The binder covers a face of a NIPSNAP domain-containing protein from a Chloroflexota bacterium where helices lie beside a β-sheet. The helices present nonpolar side chains among several charged ones, while the sheet offers a strand edge for backbone hydrogen bonds. All structures and outcomes here are computed, with no affinity measurements behind them.

Target sequence: MAIVHRRTFFGKPGEGDKIIALLKQGEKLFIKFGMKYKARILSDYNSGRTDRIIWEWEVSSLGQLDADMEKAMKDPKAGAEFGAWFGKLTPLITHAEVDNLAVK

Starting binder, a 125-residue nanobody: EVQLVESGGGLVQPGGSLRLSCAASGVTFSNSLMGWFRQAPGKGREFVATHMIFKDGGRTNYADSVKGRFTISRDNAGNSVYLQMNSLRAEDTAVYYCLFYRFSFSGSSRLKPYWGQGTQVTVSS

Here is the predicted structure of the unmutated complex.
Amino acid sequence: MAIVHRRTFFGKPGEGDKIIALLKQGEKLFIKFGMKYKARILSDYNSGRTDRIIWEWEVSSLGQLDADMEKAMKDPKAGAEFGAWFGKLTPLITHAEVDNLAVK
Amino acid sequence: EVQLVESGGGLVQPGGSLRLSCAASGVTFSNSLMGWFRQAPGKGREFVATHMIFKDGGRTNYADSVKGRFTISRDNAGNSVYLQMNSLRAEDTAVYYCLFYRFSFSGSSRLKPYWGQGTQVTVSS
């Protein structure tokens, strides 16, 4: 069963393009540390939510996602790079939402 | 409700030291990022240092401009994060903000960065 792990980032006014660029960097970090998933980054199209950015990954199970992240974080470089990445993200958003969706 | 209170700012001469404190309430320890950001007049809020907890392990990260001079630490028993600032320079002058951000990798949740009101650090002769 495929699960879509969706992260919706609610950007502060005008920050959407910076969030998109940062998410692309986040995908490269995932690959660098052995977490290669089918993923996509989505932005608003004529819905009036211009700074709302969605990042989705397909995973086989949530347990495997947790295990993959735990394995990646054994490398001290991963903790540093993900920490820096989160540090760049937090000033750009008001909040984020995480949903896990089953593919039917 | 998460609340963050910074303290320890002030006026110091170049080469001096300050220790900033951030007392947090309403926080959880696992899968969280705490840290320090700063904002100089006319500039955006800049990353300084973070302490990220994933599971039970902590990781620190520093901006290149502060490496070797600043040290972030986190109270294991309490809800506080500290920034020891040594060898201060005029360019370190800014309002320093504490951050708390709980992150999630597999769970469904609503996640919000929380910011303190800031503490002024001025490095001047």

Residues are numbered sequentially along each chain, without an antibody numbering scheme. Each round places mutations in the template, the best binder so far, and compares the result with it.

Problem. Round 1 makes S109A in CDR3. What does removing this hydroxyl do?

Solution. Predicted binding is stronger, and S109A enters the template. Serine and alanine both form a backbone hydrogen bond with target V98, so the hydroxyl appears unnecessary. Binder F105 also gains a backbone hydrogen bond to target R7, which may reflect a better-seated loop.

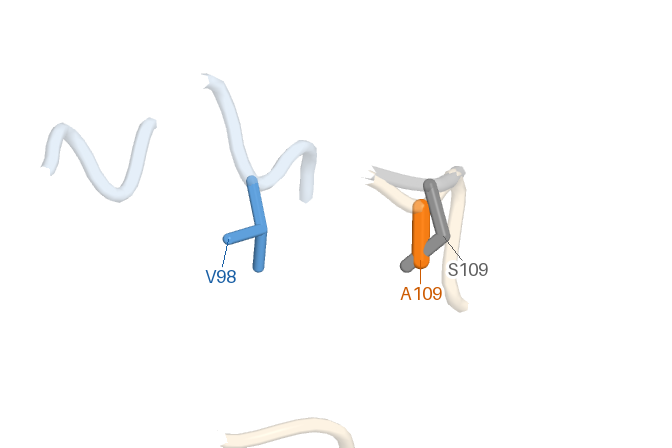
S109A beside target V98, with the old side chain in gray, the new one in orange and the target residue in blue. Throughout, dashed lines are the polar contacts of just the one model drawn; the text counts only contacts that most of the models share.

Problem. How does Y101I + S108A, both in CDR3, fare in round 2?

Solution. Predicted binding is about the same, so the template stays. Isoleucine rests against target F86 and T90 as tyrosine does, suggesting that either can cover this patch. Alanine gives up serine's hydrogen bond to target N100, and binder M52 loses touch with target F86, at no evident net cost.

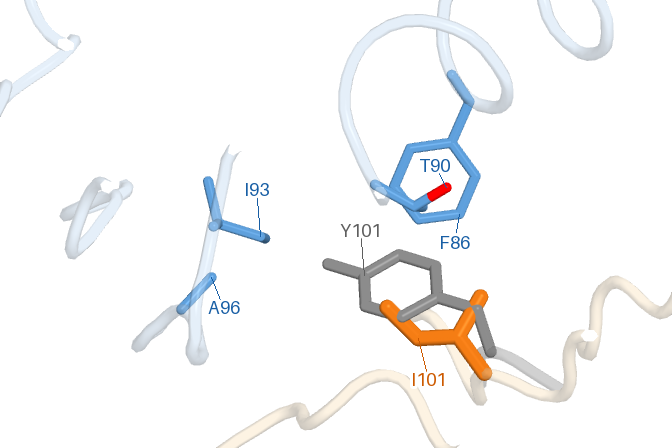
Y101I with target F86, T90, I93 and A96.

Problem. Round 3 enlarges two CDR3 serines with S104R + S106N. What follows?

Solution. The variant is less likely to bind, by the model, and is dropped. Position 104 keeps its backbone hydrogen bond to target R7. Asparagine at 106, however, loses serine's hydrogen bonds to target D66 and N100 and its fit against L62. Binder F105 and S108 also lose hydrogen bonds, though K55 gains a salt bridge to target D66. A disturbed loop is a plausible cause, but either mutation could be responsible.

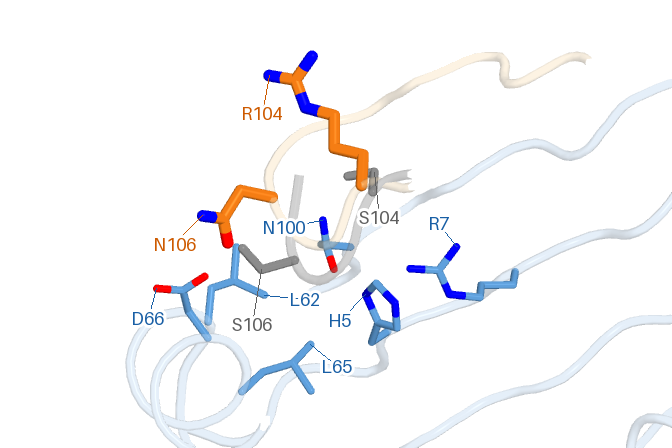
S104R + S106N with target H5, R7, L62, L65, D66 and N100.

Problem. What happens when round 4 puts an aromatic ring into CDR1 with L33F?

Solution. Predicted binding is much weaker, and the template keeps leucine. Phenylalanine retains the contact with target F86 and adds G83, while binder F47 gains contacts along the same helix. But binder M52 leaves target G79 and G83, and binder F37 leaves target P91. In this template, the ring seems to gain its place at its neighbours' expense.

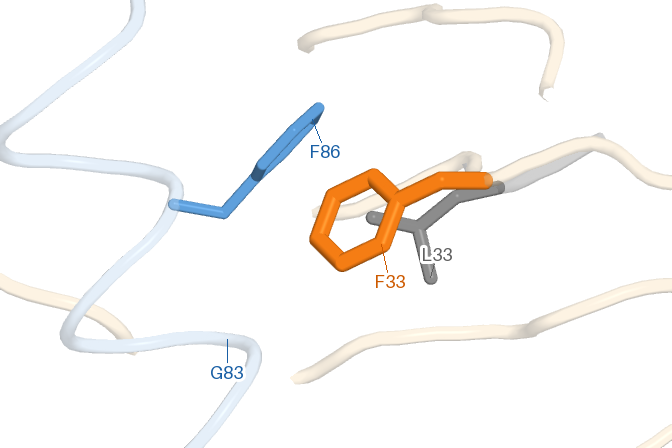
L33F with target G83 and F86, the old binder superimposed on the new pose.

Problem. Round 5 makes CDR3 more hydrophobic with S104L + L111F. How does binding respond?

Solution. By the model, this variant is far less likely to bind, and it is discarded. Both positions keep their backbone hydrogen bonds, to target R7 and A96 respectively, and the new ring reaches target V98. Yet binder F103, F105 and S106 lose contacts with target F86, R7 and L62, respectively. The added bulk may displace the loop between them, though the two mutations cannot be separated.

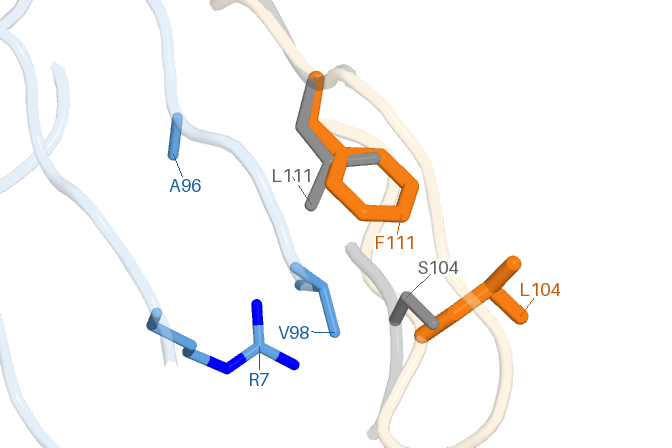
S104L + L111F with target R7, A96 and V98.

Problem. Round 6 combines R59S in CDR2 with F105Q in CDR3. What is the result?

Solution. Predicted binding becomes stronger, and both mutations join the template. Arginine at 59 hydrogen-bonds to the backbone of target M73, whereas the shorter serine bonds to that of G79, a glycine that allows close approach. Glutamine at 105 loses phenylalanine's contacts with target H5, R7 and M69. Binder S106 also loses its contacts, while L111 gains one with target V98. These changes do not readily explain the improvement, and neither mutation can claim it alone.

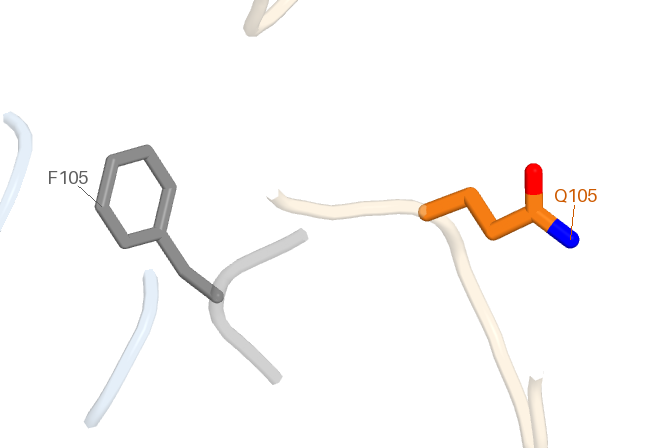
F105Q, with the old binder superimposed on the new pose and no target residue near enough to draw.

Problem. What comes of F54W + L99Y + L111H in round 7, with one mutation in CDR2 and two in CDR3?

Solution. Predicted binding is far weaker, so none is kept. Tryptophan at 54 holds target M69 and M73 but loses E70, and tyrosine at 99 only grazes target T90, which leucine sits against. Histidine at 111 keeps its backbone bond to target A96, but binder A109 loses its bond to V98. Despite new contacts from binder Q105 and K112, the rings may fit too poorly to preserve the strand pairing.

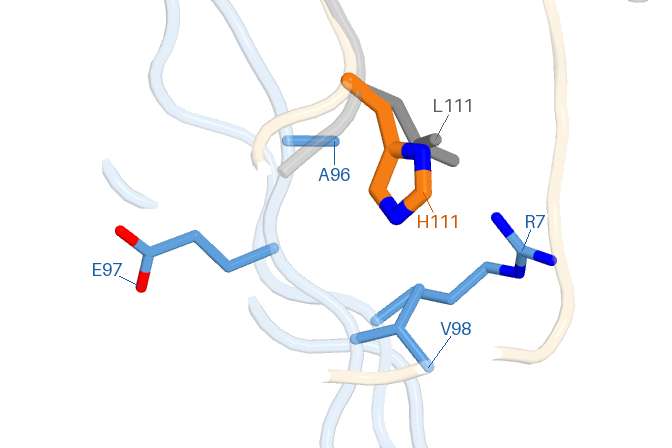
L111H with target R7, A96, E97 and V98.

Problem. Round 8 changes every CDR with L33M + S59A + S108E. How does it compare?

Solution. The variant is much less likely to bind, by the model, and the template is unchanged. Methionine at 33 still meets target F86. Alanine at 59 has no hydroxyl to bond with target G79 and touches K74 instead, while binder F54 and K55 lose contacts with target M69 and E70. Glutamate at 108 hardly engages the target. A loosened CDR2 is one possible explanation.

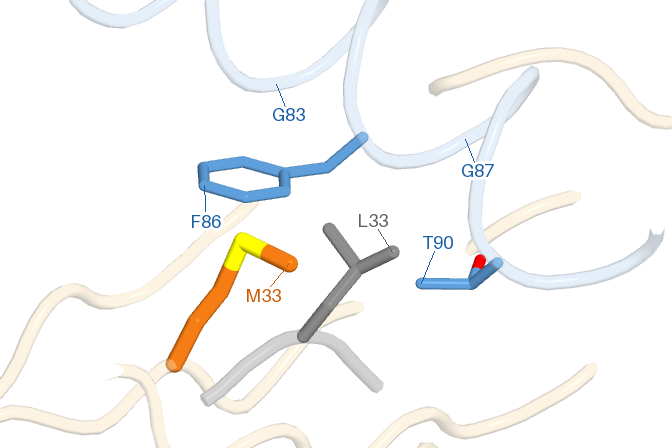
L33M with target G83, F86, G87 and T90.

Problem. Round 9 adds a hydroxyl in CDR2 with F54Y. Does it matter?

Solution. Predicted binding is essentially unchanged, and phenylalanine stays. Both rings lie against target M69, E70 and M73, although binder K55 loses its contact with E70. The ring appears to do the work, with the hydroxyl tolerated.

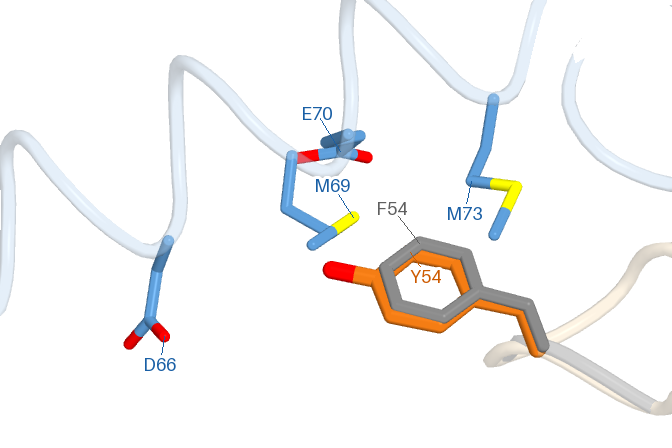
F54Y with target D66, M69, E70 and M73.

Problem. What does S108N in CDR3 do in round 10?

Solution. The variant is about as likely to bind, by the model, and is not adopted. Serine only brushes target V98, D99 and N100, whereas asparagine hydrogen-bonds to the N100 backbone. Such a peripheral bond may do little more than replace one with water.

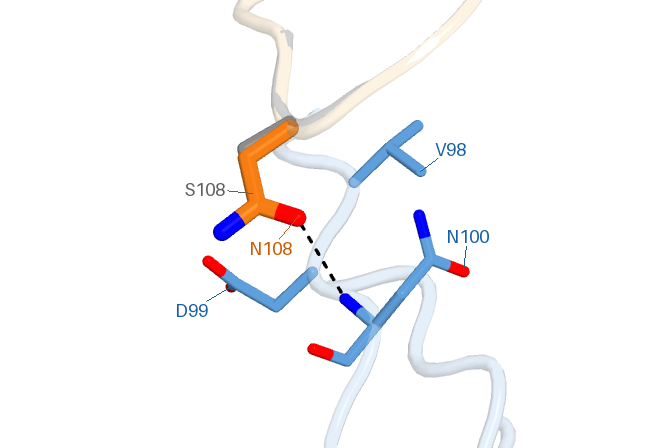
S108N with target V98, D99 and N100.

Problem. Round 11 tries I53S + G57I in CDR2. What is the effect?

Solution. Predicted binding holds roughly level, leaving the template in place. Position 53 has no lasting target contact in either form. Isoleucine at 57 reaches target M73, and binder S59 shifts its hydrogen bond from the backbone of target G79 to that of A80. The added nonpolar contact brings no clear net benefit.

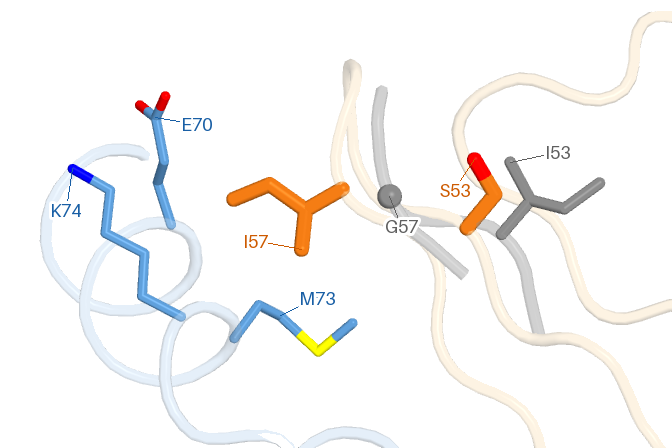
I53S + G57I with target E70, M73 and K74.

Problem. Round 12 brings together L33F + Q105F + L111E, in CDR1 and CDR3. How does the combination perform?

Solution. It is more likely to bind, by the model, and becomes the template. Glutamate at 111 keeps leucine's contacts with target A96 and V98 and adds a salt bridge to R7. Phenylalanine at 105 settles among target H5, W57, L65 and M69, where glutamine makes no stable contact. The ring at 33 extends beyond target F86 to G83, G87 and T90. Binder G58 gains a backbone bond to target M73, while F103, P113 and W115 lose helix contacts.

L33F alone sharply weakens predicted binding in round 4, so either its effect depends on context or its partners outweigh it.

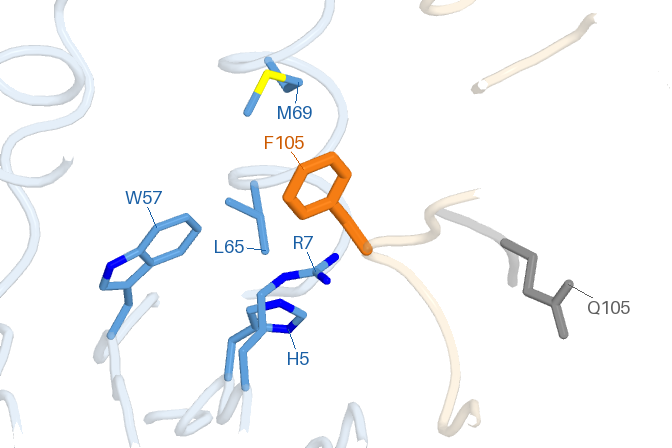
Q105F with target H5, R7, W57, L65 and M69, the old binder superimposed on the new pose.

Problem. What happens when round 13 reworks CDR2 with M52F + F54M + K55H?

Solution. Predicted binding turns much weaker, and the set is rejected. Methionine at 52 touches target M73, F82, G83 and F86, but phenylalanine keeps only M73, perhaps being too rigid to follow that surface. Methionine at 54 preserves the old ring's contacts. At 55, lysine's salt bridges to target D66 and E70 give way to a hydrogen bond to D66, as suits a mostly uncharged histidine. The losses at 52 and 55 are the likelier causes.

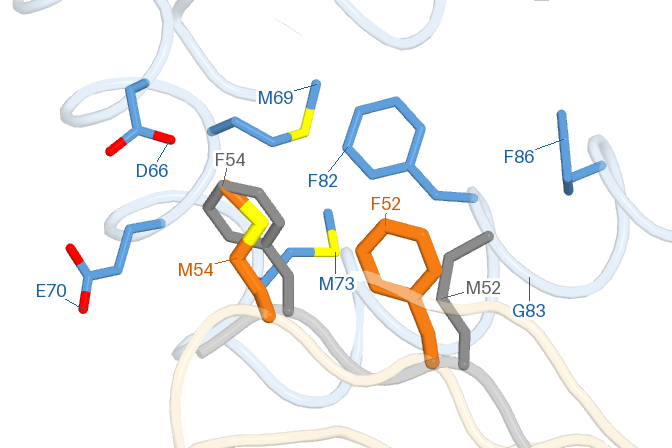
M52F + F54M with target D66, M69, E70, M73, F82, G83 and F86.

Problem. Round 14 makes A109K + P113S in CDR3. Where does that leave binding?

Solution. The model rates this variant far less likely to bind, so the template stands. Lysine keeps the backbone bond to target V98, and serine trades proline's contact with target I93 for a backbone bond to T94. The contacts do little to explain so large a drop, although losing proline's rigidity could contribute.

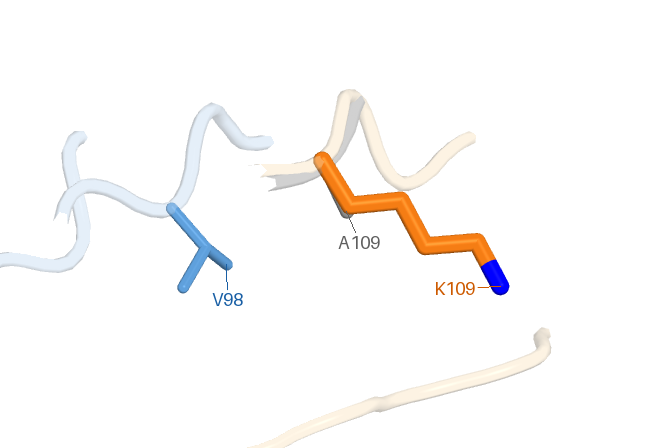
A109K beside target V98.

Problem. How does Y101N + R110S, which shortens two CDR3 side chains, fare in round 15?

Solution. Predicted binding is far weaker, and neither mutation is retained. Asparagine loses tyrosine's hold on target F86 and T90, and serine scarcely reaches target H95, against which arginine lies. Binder F33, M52 and K55 also lose contacts, though F105 gains some. Since isoleucine is tolerated at 101 in round 2, that site probably needs nonpolar bulk, but R110S may share the blame.

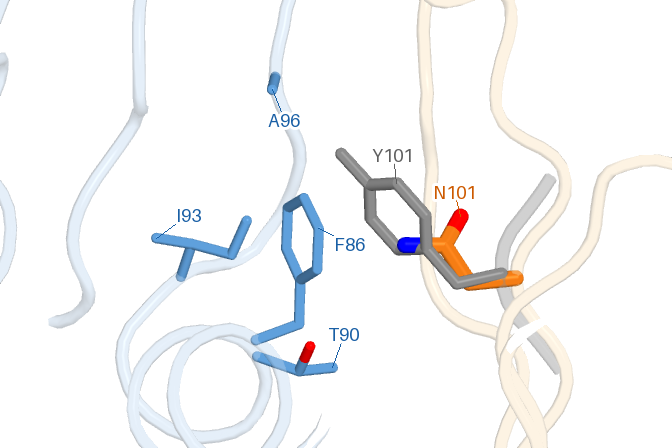
Y101N with target F86, T90, I93 and A96.

Problem. Round 16 adds a methyl group in CDR3 with G107A. What changes?

Solution. Predicted binding stays about the same, and glycine remains. Either residue only skims target V98 and N100. Binder G58 loses its bond to target M73 and binder F105 its contact with target H5, without a clear penalty.

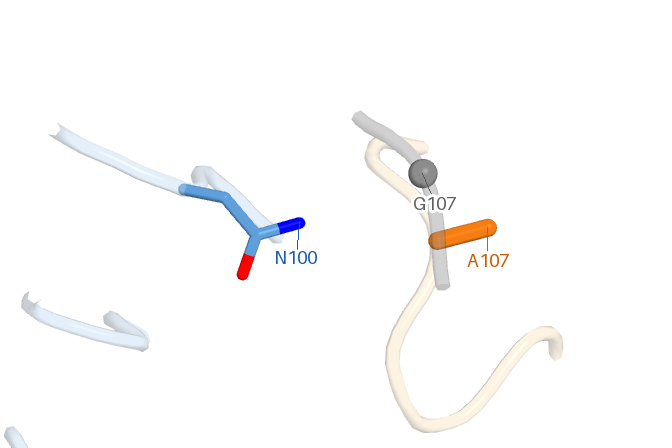
G107A beside target N100.

The best design overall is the round 12 template, with predicted binding much stronger than at the start and a confidently modelled interface. It carries L33F + R59S + S109A + L111E, with position 105 back at its original phenylalanine.

Final sequence: EVQLVESGGGLVQPGGSLRLSCAASGVTFSNSFMGWFRQAPGKGREFVATHMIFKDGGSTNYADSVKGRFTISRDNAGNSVYLQMNSLRAEDTAVYYCLFYRFSFSGSAREKPYWGQGTQVTVSS

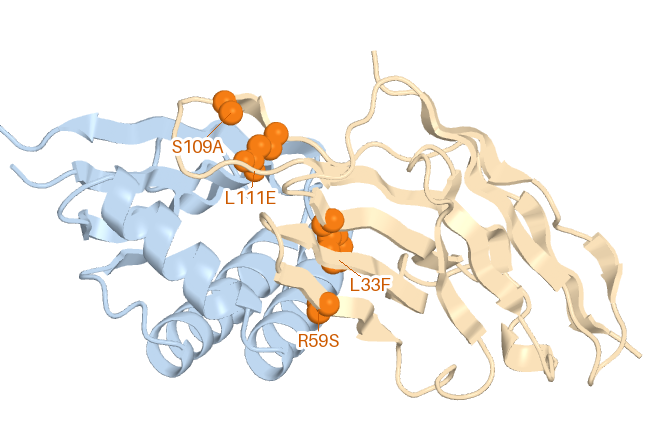
The final complex, with the target in pale blue, the binder in pale orange and the side chains that differ from the start as orange spheres.

Against this target's helices, the predictions favor nonpolar cover. That means a flexible methionine at binder 52 against target M73, F82 and F86, phenylalanine or tyrosine at 54 against target M69 and M73, and leucine at 99 with tyrosine or isoleucine at 101 over target T90. Phenylalanines at binder 33 and 105 are supported as a set with E111. The favored polar partners are lysine at 55 for target D66 and E70, and serine at 59 for the target's G79 backbone.

Along the sheet, the predictions favor backbone pairing of binder 109 and 111 with target V98 and A96, using alanine at 109 and glutamate at 111, which also reaches target R7. Binder 107 and 108 offer little leverage.

They disfavor L33F alone in the early template. With the caution that these changes appear only in combinations, they also argue against enlarging binder S104, placing rings at 52 or 111, removing the charge of K55, and replacing Y101, R110 or P113 with small polar residues. An added contact is a poor guide unless the surrounding interface stays well seated.